The starting design was an 83-residue helical minibinder set against a DUF3135 domain-containing protein from the Telluria group.

Target sequence: METLEQRITQGEQARQVLDNPAFAKAFADIEQEHVEAWKNSPARDPAGRETLWMTVKLLHKLRSTLEAAMTDGRLAKVDLEHEQAMLARERAEGVVIR

Starting binder sequence: SEVKELLEEYFNNFSDDAKETLFELYILYKKNKDDKEGKESAKKVFKAIRFVFEAGIPGIKSLASEEEIAEAVEEIMEEYEKQ

Backbone model:
């Protein structure tokens, strides 16, 4: 079971990848090249066409998975902040000040 | 190696779904890397995988060459396969 902190870390790592310009360019270049190769591929080569399609599909899945981790990390951060605020309120209310 | 250990810790901090998807891309790379027609596509797939790893460790290229990073990534993926 993942902790709130683990989920936050996963989301921050995902954001780091998605925001990296070198990764974004590599992703876009691969996508464009595979789409173009697919458009120009002969129908007589179904295995080659499937490989091109699977590459694009997996790249889109990677991006989607990283985006989901970012969203989950943001939710975990909100939950952690609520947990900390509740604990801080309990400490203030439970302290007997002389 | 120290580089592999850093990259492995970083990889292990990804969500399970992200780790599995990176692994699926690695398997696609392996399938095509020695195929004359698929080799260029495979190189680009692996480059995208390598960039995911490099994004997490700023300055890693001052610690290791691209080839050393690539070897570490392959080792990590091969070890993940055995799990």
């Amino acid at each position: 079971m993942e902790t709130l902190e683990q989920r936050i870390t996963q989301g921050e790592q995902a954001r780091q990848v998605l925001d990296n310009p070198a990764f974004a360019k590599a992703f876009a270049d691969i996508e464009q090249e595979h789409v173009e190769a697919w458009k120009n591929s002969p129908a007589r080569d179904p295995a080659g066409r499937e490989t091109l399609w699977m590459t694009v599909k997996l790249l889109h899945k990677l991006r989607s998975t990283l985006e989901a981790a970012m969203t989950d990390g943001r939710l975990a951060k909100v939950d952690l902040e609520h947990e900390q605020a509740m604990l801080a309120r309990e400490r203030a209310e439970g302290v007997v000040i002389r | 190696s120290e580089v592999k250990e850093l990259l492995e810790e970083y990889f292990n901090n990804f969500s399970d779904d992200a780790k599995e998807t990176l692994f699926e891309l690695y398997i696609l790379y392996k399938k095509n890397k020695d195929d004359k027609e698929g080799k260029e596509s495979a190189k680009k797939v692996f480059k995208a995988i390598r960039f995911v790893f490099e994004a997490g460790i700023p300055g890693i290229k001052s610690l290791a060459s691209e080839e050393e990073i690539a070897e570490a990534v392959e080792e990590i993926m091969e070890e993940y396969e055995k799990q």

All structures and binding effects described here are model predictions, not experimental findings.

The binder's second helix laid T21, L22, L25 and L28 along the target helix bearing T55, L58, L59, K61 and L62. Its third helix placed F51, V52 and A55 on a hydrophobic patch around target V17 and F23. Binder Y10, N13 and F14, in the first helix and following loop, sat around target T9 and Q13. Salt bridges joined binder E24 to target K61 and binder K44 to target E33.

## Design 1: E40L

Binder E40, in helix 3, had no stable contact with the target. The E40L variant was predicted to bind better and became the baseline. Leucine made no stable contact either, so the contacts leave the gain unexplained.

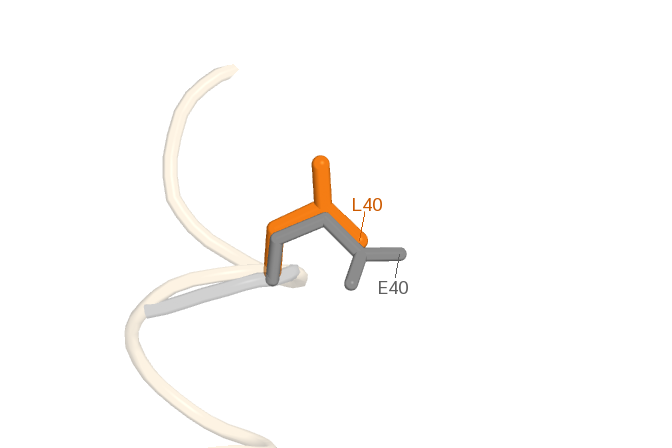
E40L, with the old side chain gray and the new one orange; target residues, blue in close-ups, are too distant to appear. These views use one predicted model apiece and draw its polar contacts as dashes; the text goes by what most predictions agree on, which may be fewer bonds.

## Design 2: F14L/K82A

The binder's loop residue F14 rested against target Q13, V17 and L66, while K82 in helix 4 had no lasting contact. Per the model, the pair probably lowered affinity. L14 only grazed target Q10 and Q13, A82 made no contact, and binder Y10 lost its backbone hydrogen bond to Q13. This design could not separate the two mutations.

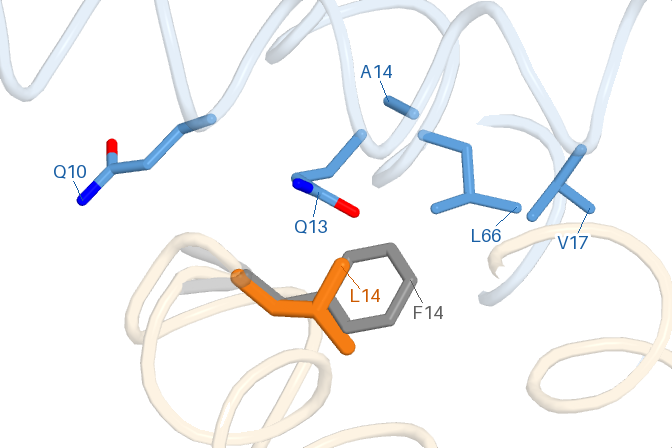
F14L beside target Q10, Q13, V17 and L66.

## Design 3: F14L

F14L alone replaced the ring touching target Q13, V17 and L66. Its predicted effect on binding was essentially null. L14 had no steady contact and the Y10 hydrogen bond disappeared again, while binder K47 reached target I30. The previous loss therefore probably involved K82A, although no contact explains how.

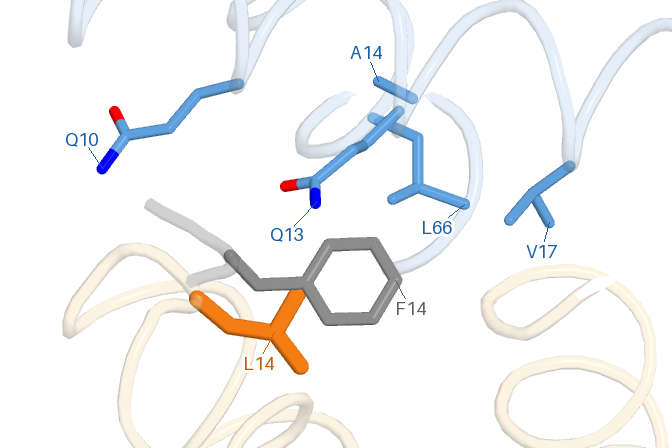
F14L alone, with target Q10, Q13, V17 and L66.

## Design 4: K44F

Binder K44, in helix 3, lay against target I30 and paired with E33. K44F was predicted to weaken binding greatly. Phenylalanine touched target I30, E33 and H34, but the salt bridge was gone, and binder F51 lost target A22 and F23. Hydrophobic contact apparently could not compensate.

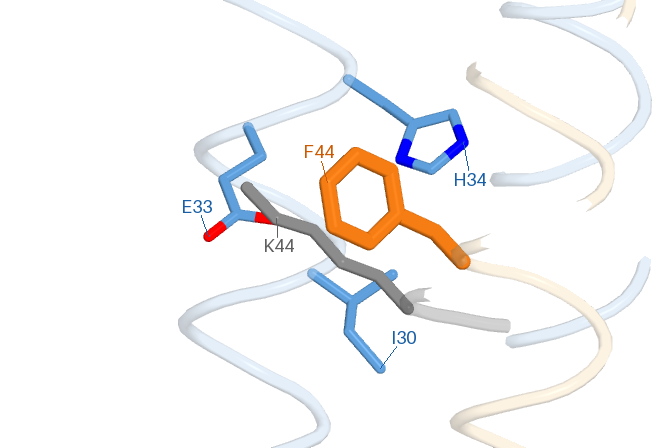
K44F among target I30, E33 and H34.

## Design 5: F14L/F51A

Binder F14 contacted target Q13, V17 and L66, and F51 in helix 3 covered A22, F23 and A26. The double variant was modelled as binding far worse. A51 kept only target F23, L14 brushed Q10, and binder Y10, N13 and L25 lost contacts. Since F14L alone was neutral, shrinking position 51 was the likely cause.

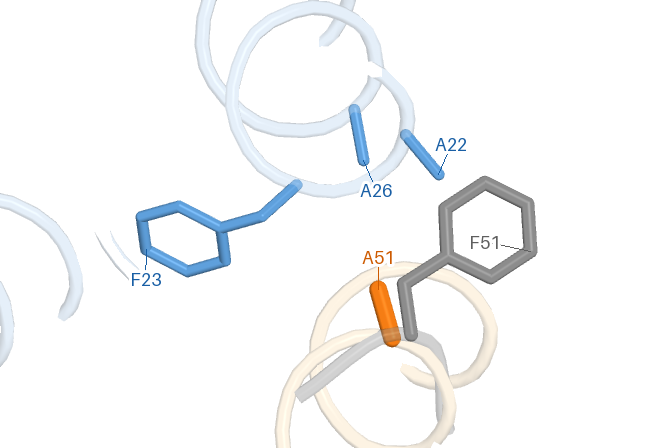
F51A facing target A22, F23 and A26.

## Design 6: F51L

Here leucine replaced the binder ring over target A22, F23 and A26. The model indicated that F51L probably boosted affinity, and it joined E40L in the baseline. L51 retained A22 and F23, while binder L25 lost target L59. Leucine may fit this patch more comfortably than phenylalanine while supplying bulk that alanine lacks.

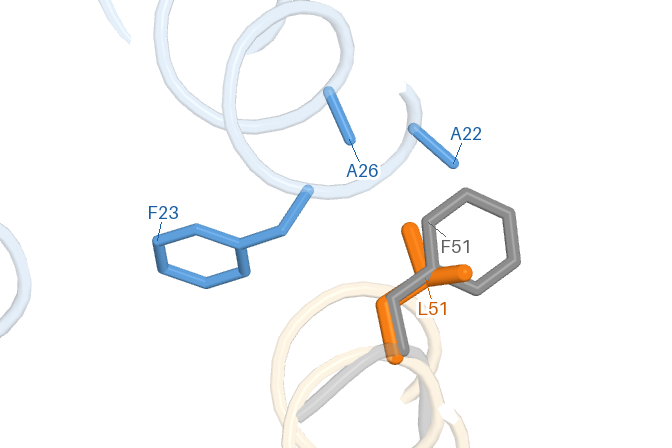
F51L facing target A22, F23 and A26.

## Design 7: L28W/A55N

Binder L28 in helix 2 touched target M54, T55 and L58; A55 in helix 3 touched V17 and N20. The pair's computed effect was strongly unfavorable. W28 reached target T51 and hydrogen-bonded to T55, but N55 lost V17, and binder N13 and L51 also lost contacts. Either tryptophan's bulk or asparagine's polarity could have been responsible.

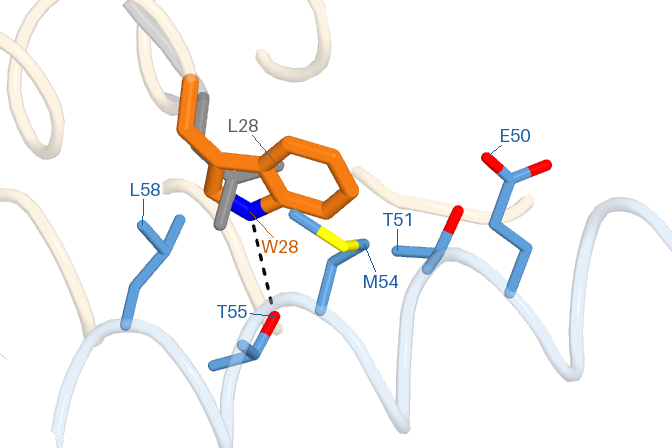
L28W with target T51, M54, T55 and L58.

## Design 8: F14Q/S41T

Binder F14 lay on target Q13, V17 and L66, and S41 in helix 3 hydrogen-bonded to H34. Together the mutations were predicted to weaken binding. Q14 hydrogen-bonded to target Q13, and T41 kept its bond while adding T55. Binder Y10, N13 and S15 lost their earlier contacts, perhaps outweighing the new ones, but neither mutation was isolated.

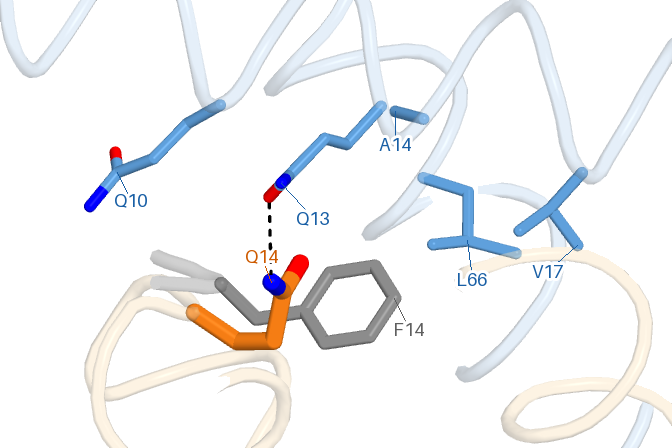
F14Q near target Q10, Q13, V17 and L66.

## Design 9: L22T

Binder L22, in helix 2, leaned on target L62. The L22T variant was expected to bind about the same and was not kept. Threonine scarcely reached L62, while binder Y10 gained a hydrogen bond to target Q16 and binder L25 regained L59, possibly offsetting the loss.

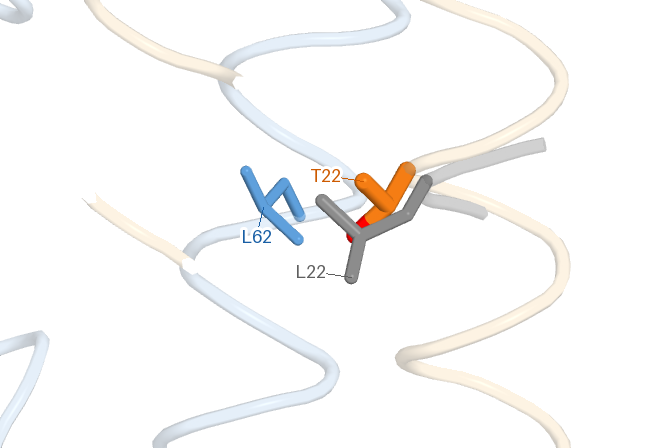
L22T next to target L62.

## Design 10: K44R

Arginine replaced the binder lysine that touched target I30 and paired with E33. Per the model, K44R probably lowered affinity. Both interactions survived, so the contacts offer no explanation, but positive charge alone seems insufficient here.

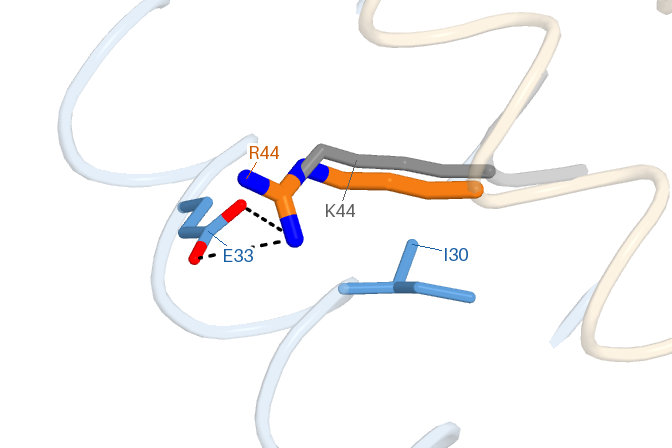
K44R with target I30 and E33.

## Design 11: L28Q

Binder L28 sat against target M54, T55 and L58. The predicted effect of L28Q was about neutral, and leucine stayed. Glutamine kept M54 and L58 and hydrogen-bonded to target T55 and the T51 backbone. Those bonds may only have repaid the cost of removing water from the amide.

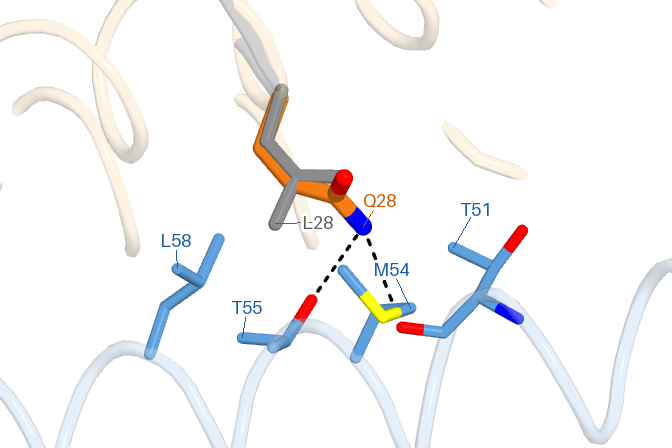
L28Q beside target T51, M54, T55 and L58.

## Design 12: L25K/L28M

In binder helix 2, L25 contacted target L58 and L62, and L28 contacted M54, T55 and L58. The pair was predicted to weaken binding severely. The binder could not be placed reliably, leaving its contacts unknown. A charge among the target's leucines is a plausible cause, though L28M may have contributed.

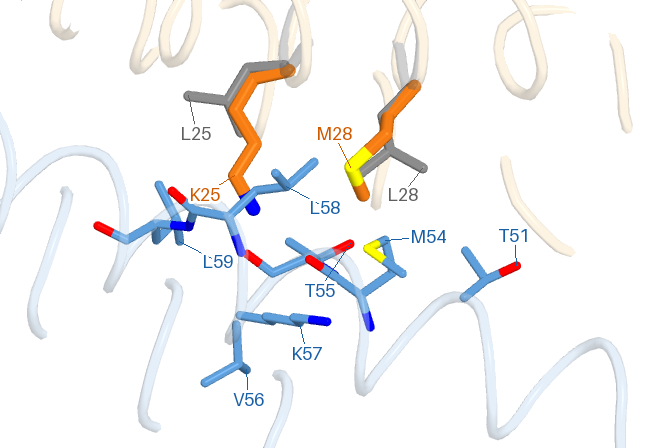
L25K/L28M laid onto the baseline pose, near target M54, T55, L58 and L59.

## Design 13: G56Q

Binder G56, in helix 3, only skimmed target Q16. The G56Q variant was computed to bind much like the baseline, so glycine remained. Glutamine formed hydrogen bonds with target Q13, including its backbone, but these may have been worth little more than bonds to water.

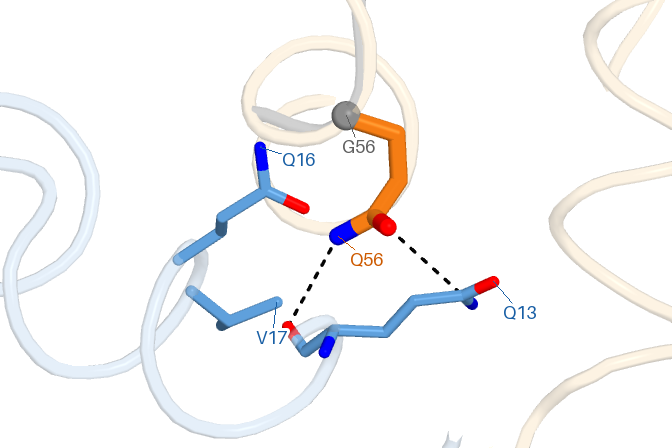
G56Q with target Q13, Q16 and V17.

## Design 14: N13S

Binder N13, in helix 1, rested on target T9. According to the model, N13S probably reduced affinity sharply. Serine hydrogen-bonded to target Q13 instead, and binder Y10 lost its backbone bond to that residue. Asparagine's longer reach may help seat this helix.

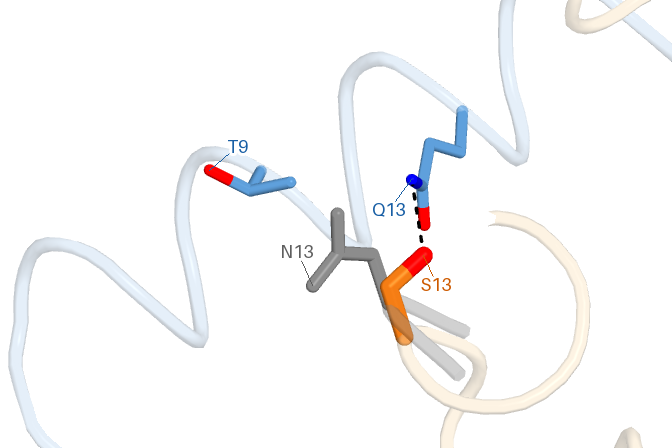
Binder N13S with target T9 and Q13.

## Design 15: L25Y

Binder L25 nestled against target L58 and L62. The modelled effect of L25Y was highly unfavorable. Tyrosine touched target T55, L58 and L59 and hydrogen-bonded to the T55 backbone, but lost L62. A large ring with a polar tip probably suits this leucine-lined site poorly.

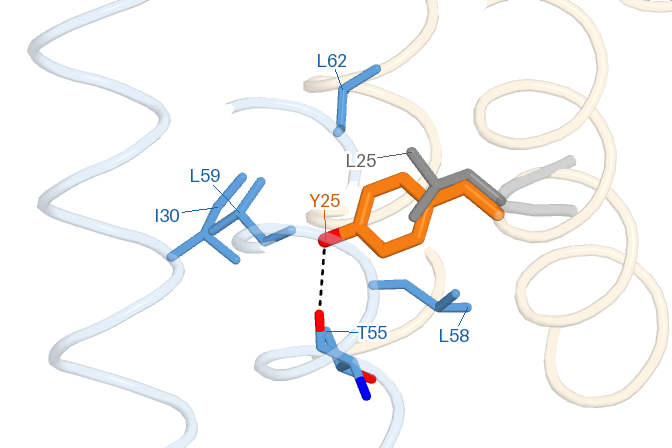
L25Y among target I30, T55, L58, L59 and L62.

## Design 16: Y10L/F14L

Binder Y10 touched target Q13 and made a backbone hydrogen bond to it; F14 touched Q13, V17 and L66. The pair was predicted to strengthen binding, and both mutations entered the baseline. Both leucines and binder N13 now lay against target Q13, and binder L25 regained L59, though some contacts elsewhere were lost. F14L had been neutral on an earlier baseline, suggesting that Y10L, alone or in combination, improved the fit around Q13.

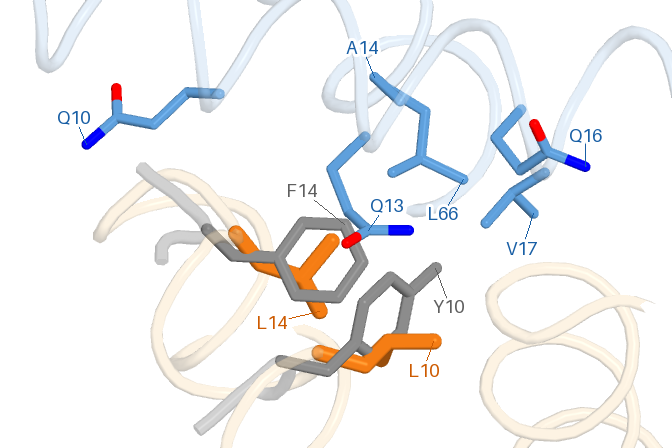
Y10L/F14L around target Q10, Q13, Q16, V17 and L66.

## Design 17: L14S/L25S

Binder L14 touched target Q13, and L25 touched L58, L59 and L62. The double serine variant was predicted to bind far worse. No dependable binding arrangement emerged. Loss of hydrophobic surface was the likely reason, although each position's share is unknown.

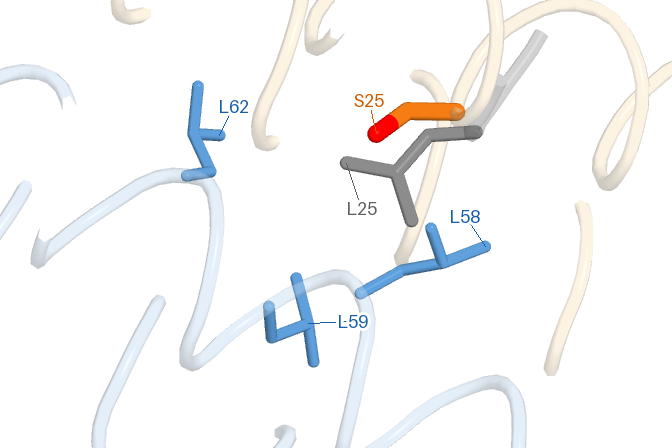
L25S opposite target L58, L59 and L62.

## Design 18: L25F

Phenylalanine replaced binder L25 against target L58, L59 and L62. Per the model, L25F probably lowered affinity. The ring kept those partners and binder V45 gained target T55, so the penalty may reflect shape rather than missing contacts.

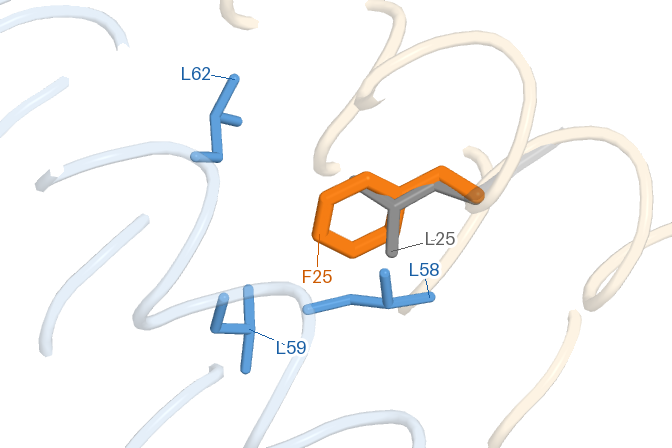
L25F opposite target L58, L59 and L62.

## The final design and what the target favors

The best design was design 16, carrying Y10L/F14L/E40L/F51L. It was predicted to bind far better than the start, with a confidently modelled interface.

Final binder sequence: SEVKELLEELFNNLSDDAKETLFELYILYKKNKDDKEGKLSAKKVFKAIRLVFEAGIPGIKSLASEEEIAEAVEEIMEEYEKQ

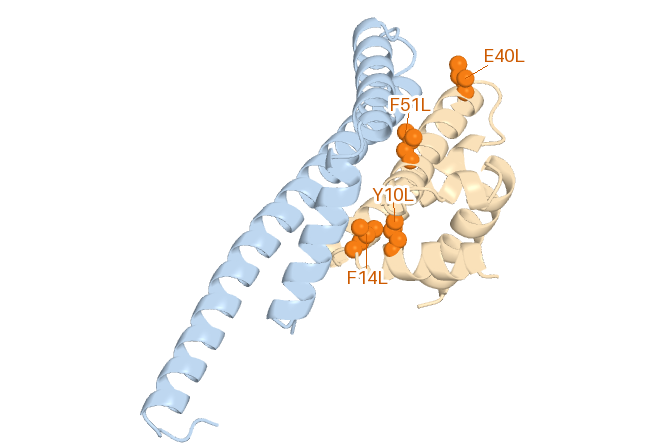
The final complex, with the target pale blue, the binder pale orange and side chains changed from the start as orange spheres.

The predictions favored medium-sized aliphatic side chains on the target's hydrophobic surfaces: binder L25 against target L58, L59 and L62, and binder L51 against F23, beside the unvaried V52. They also favored leucines together at binder positions 10 and 14, and at 40 despite its lack of contact. The preferred polar residues were binder N13 by target T9 and Q13, and K44 opposite target E33. Binder positions 22, 28 and 56 tolerated the single polar replacements tried, without benefit.

The predictions argued against aromatics at binder position 25, phenylalanine or arginine at 44, and serine at 13. Alanine at 51 or 82, lysine or serine at 25, and L28W/A55N also looked unfavorable, though only in paired mutations. New hydrogen bonds never came with a predicted improvement, which suggests that well-fitted packing matters more on this target.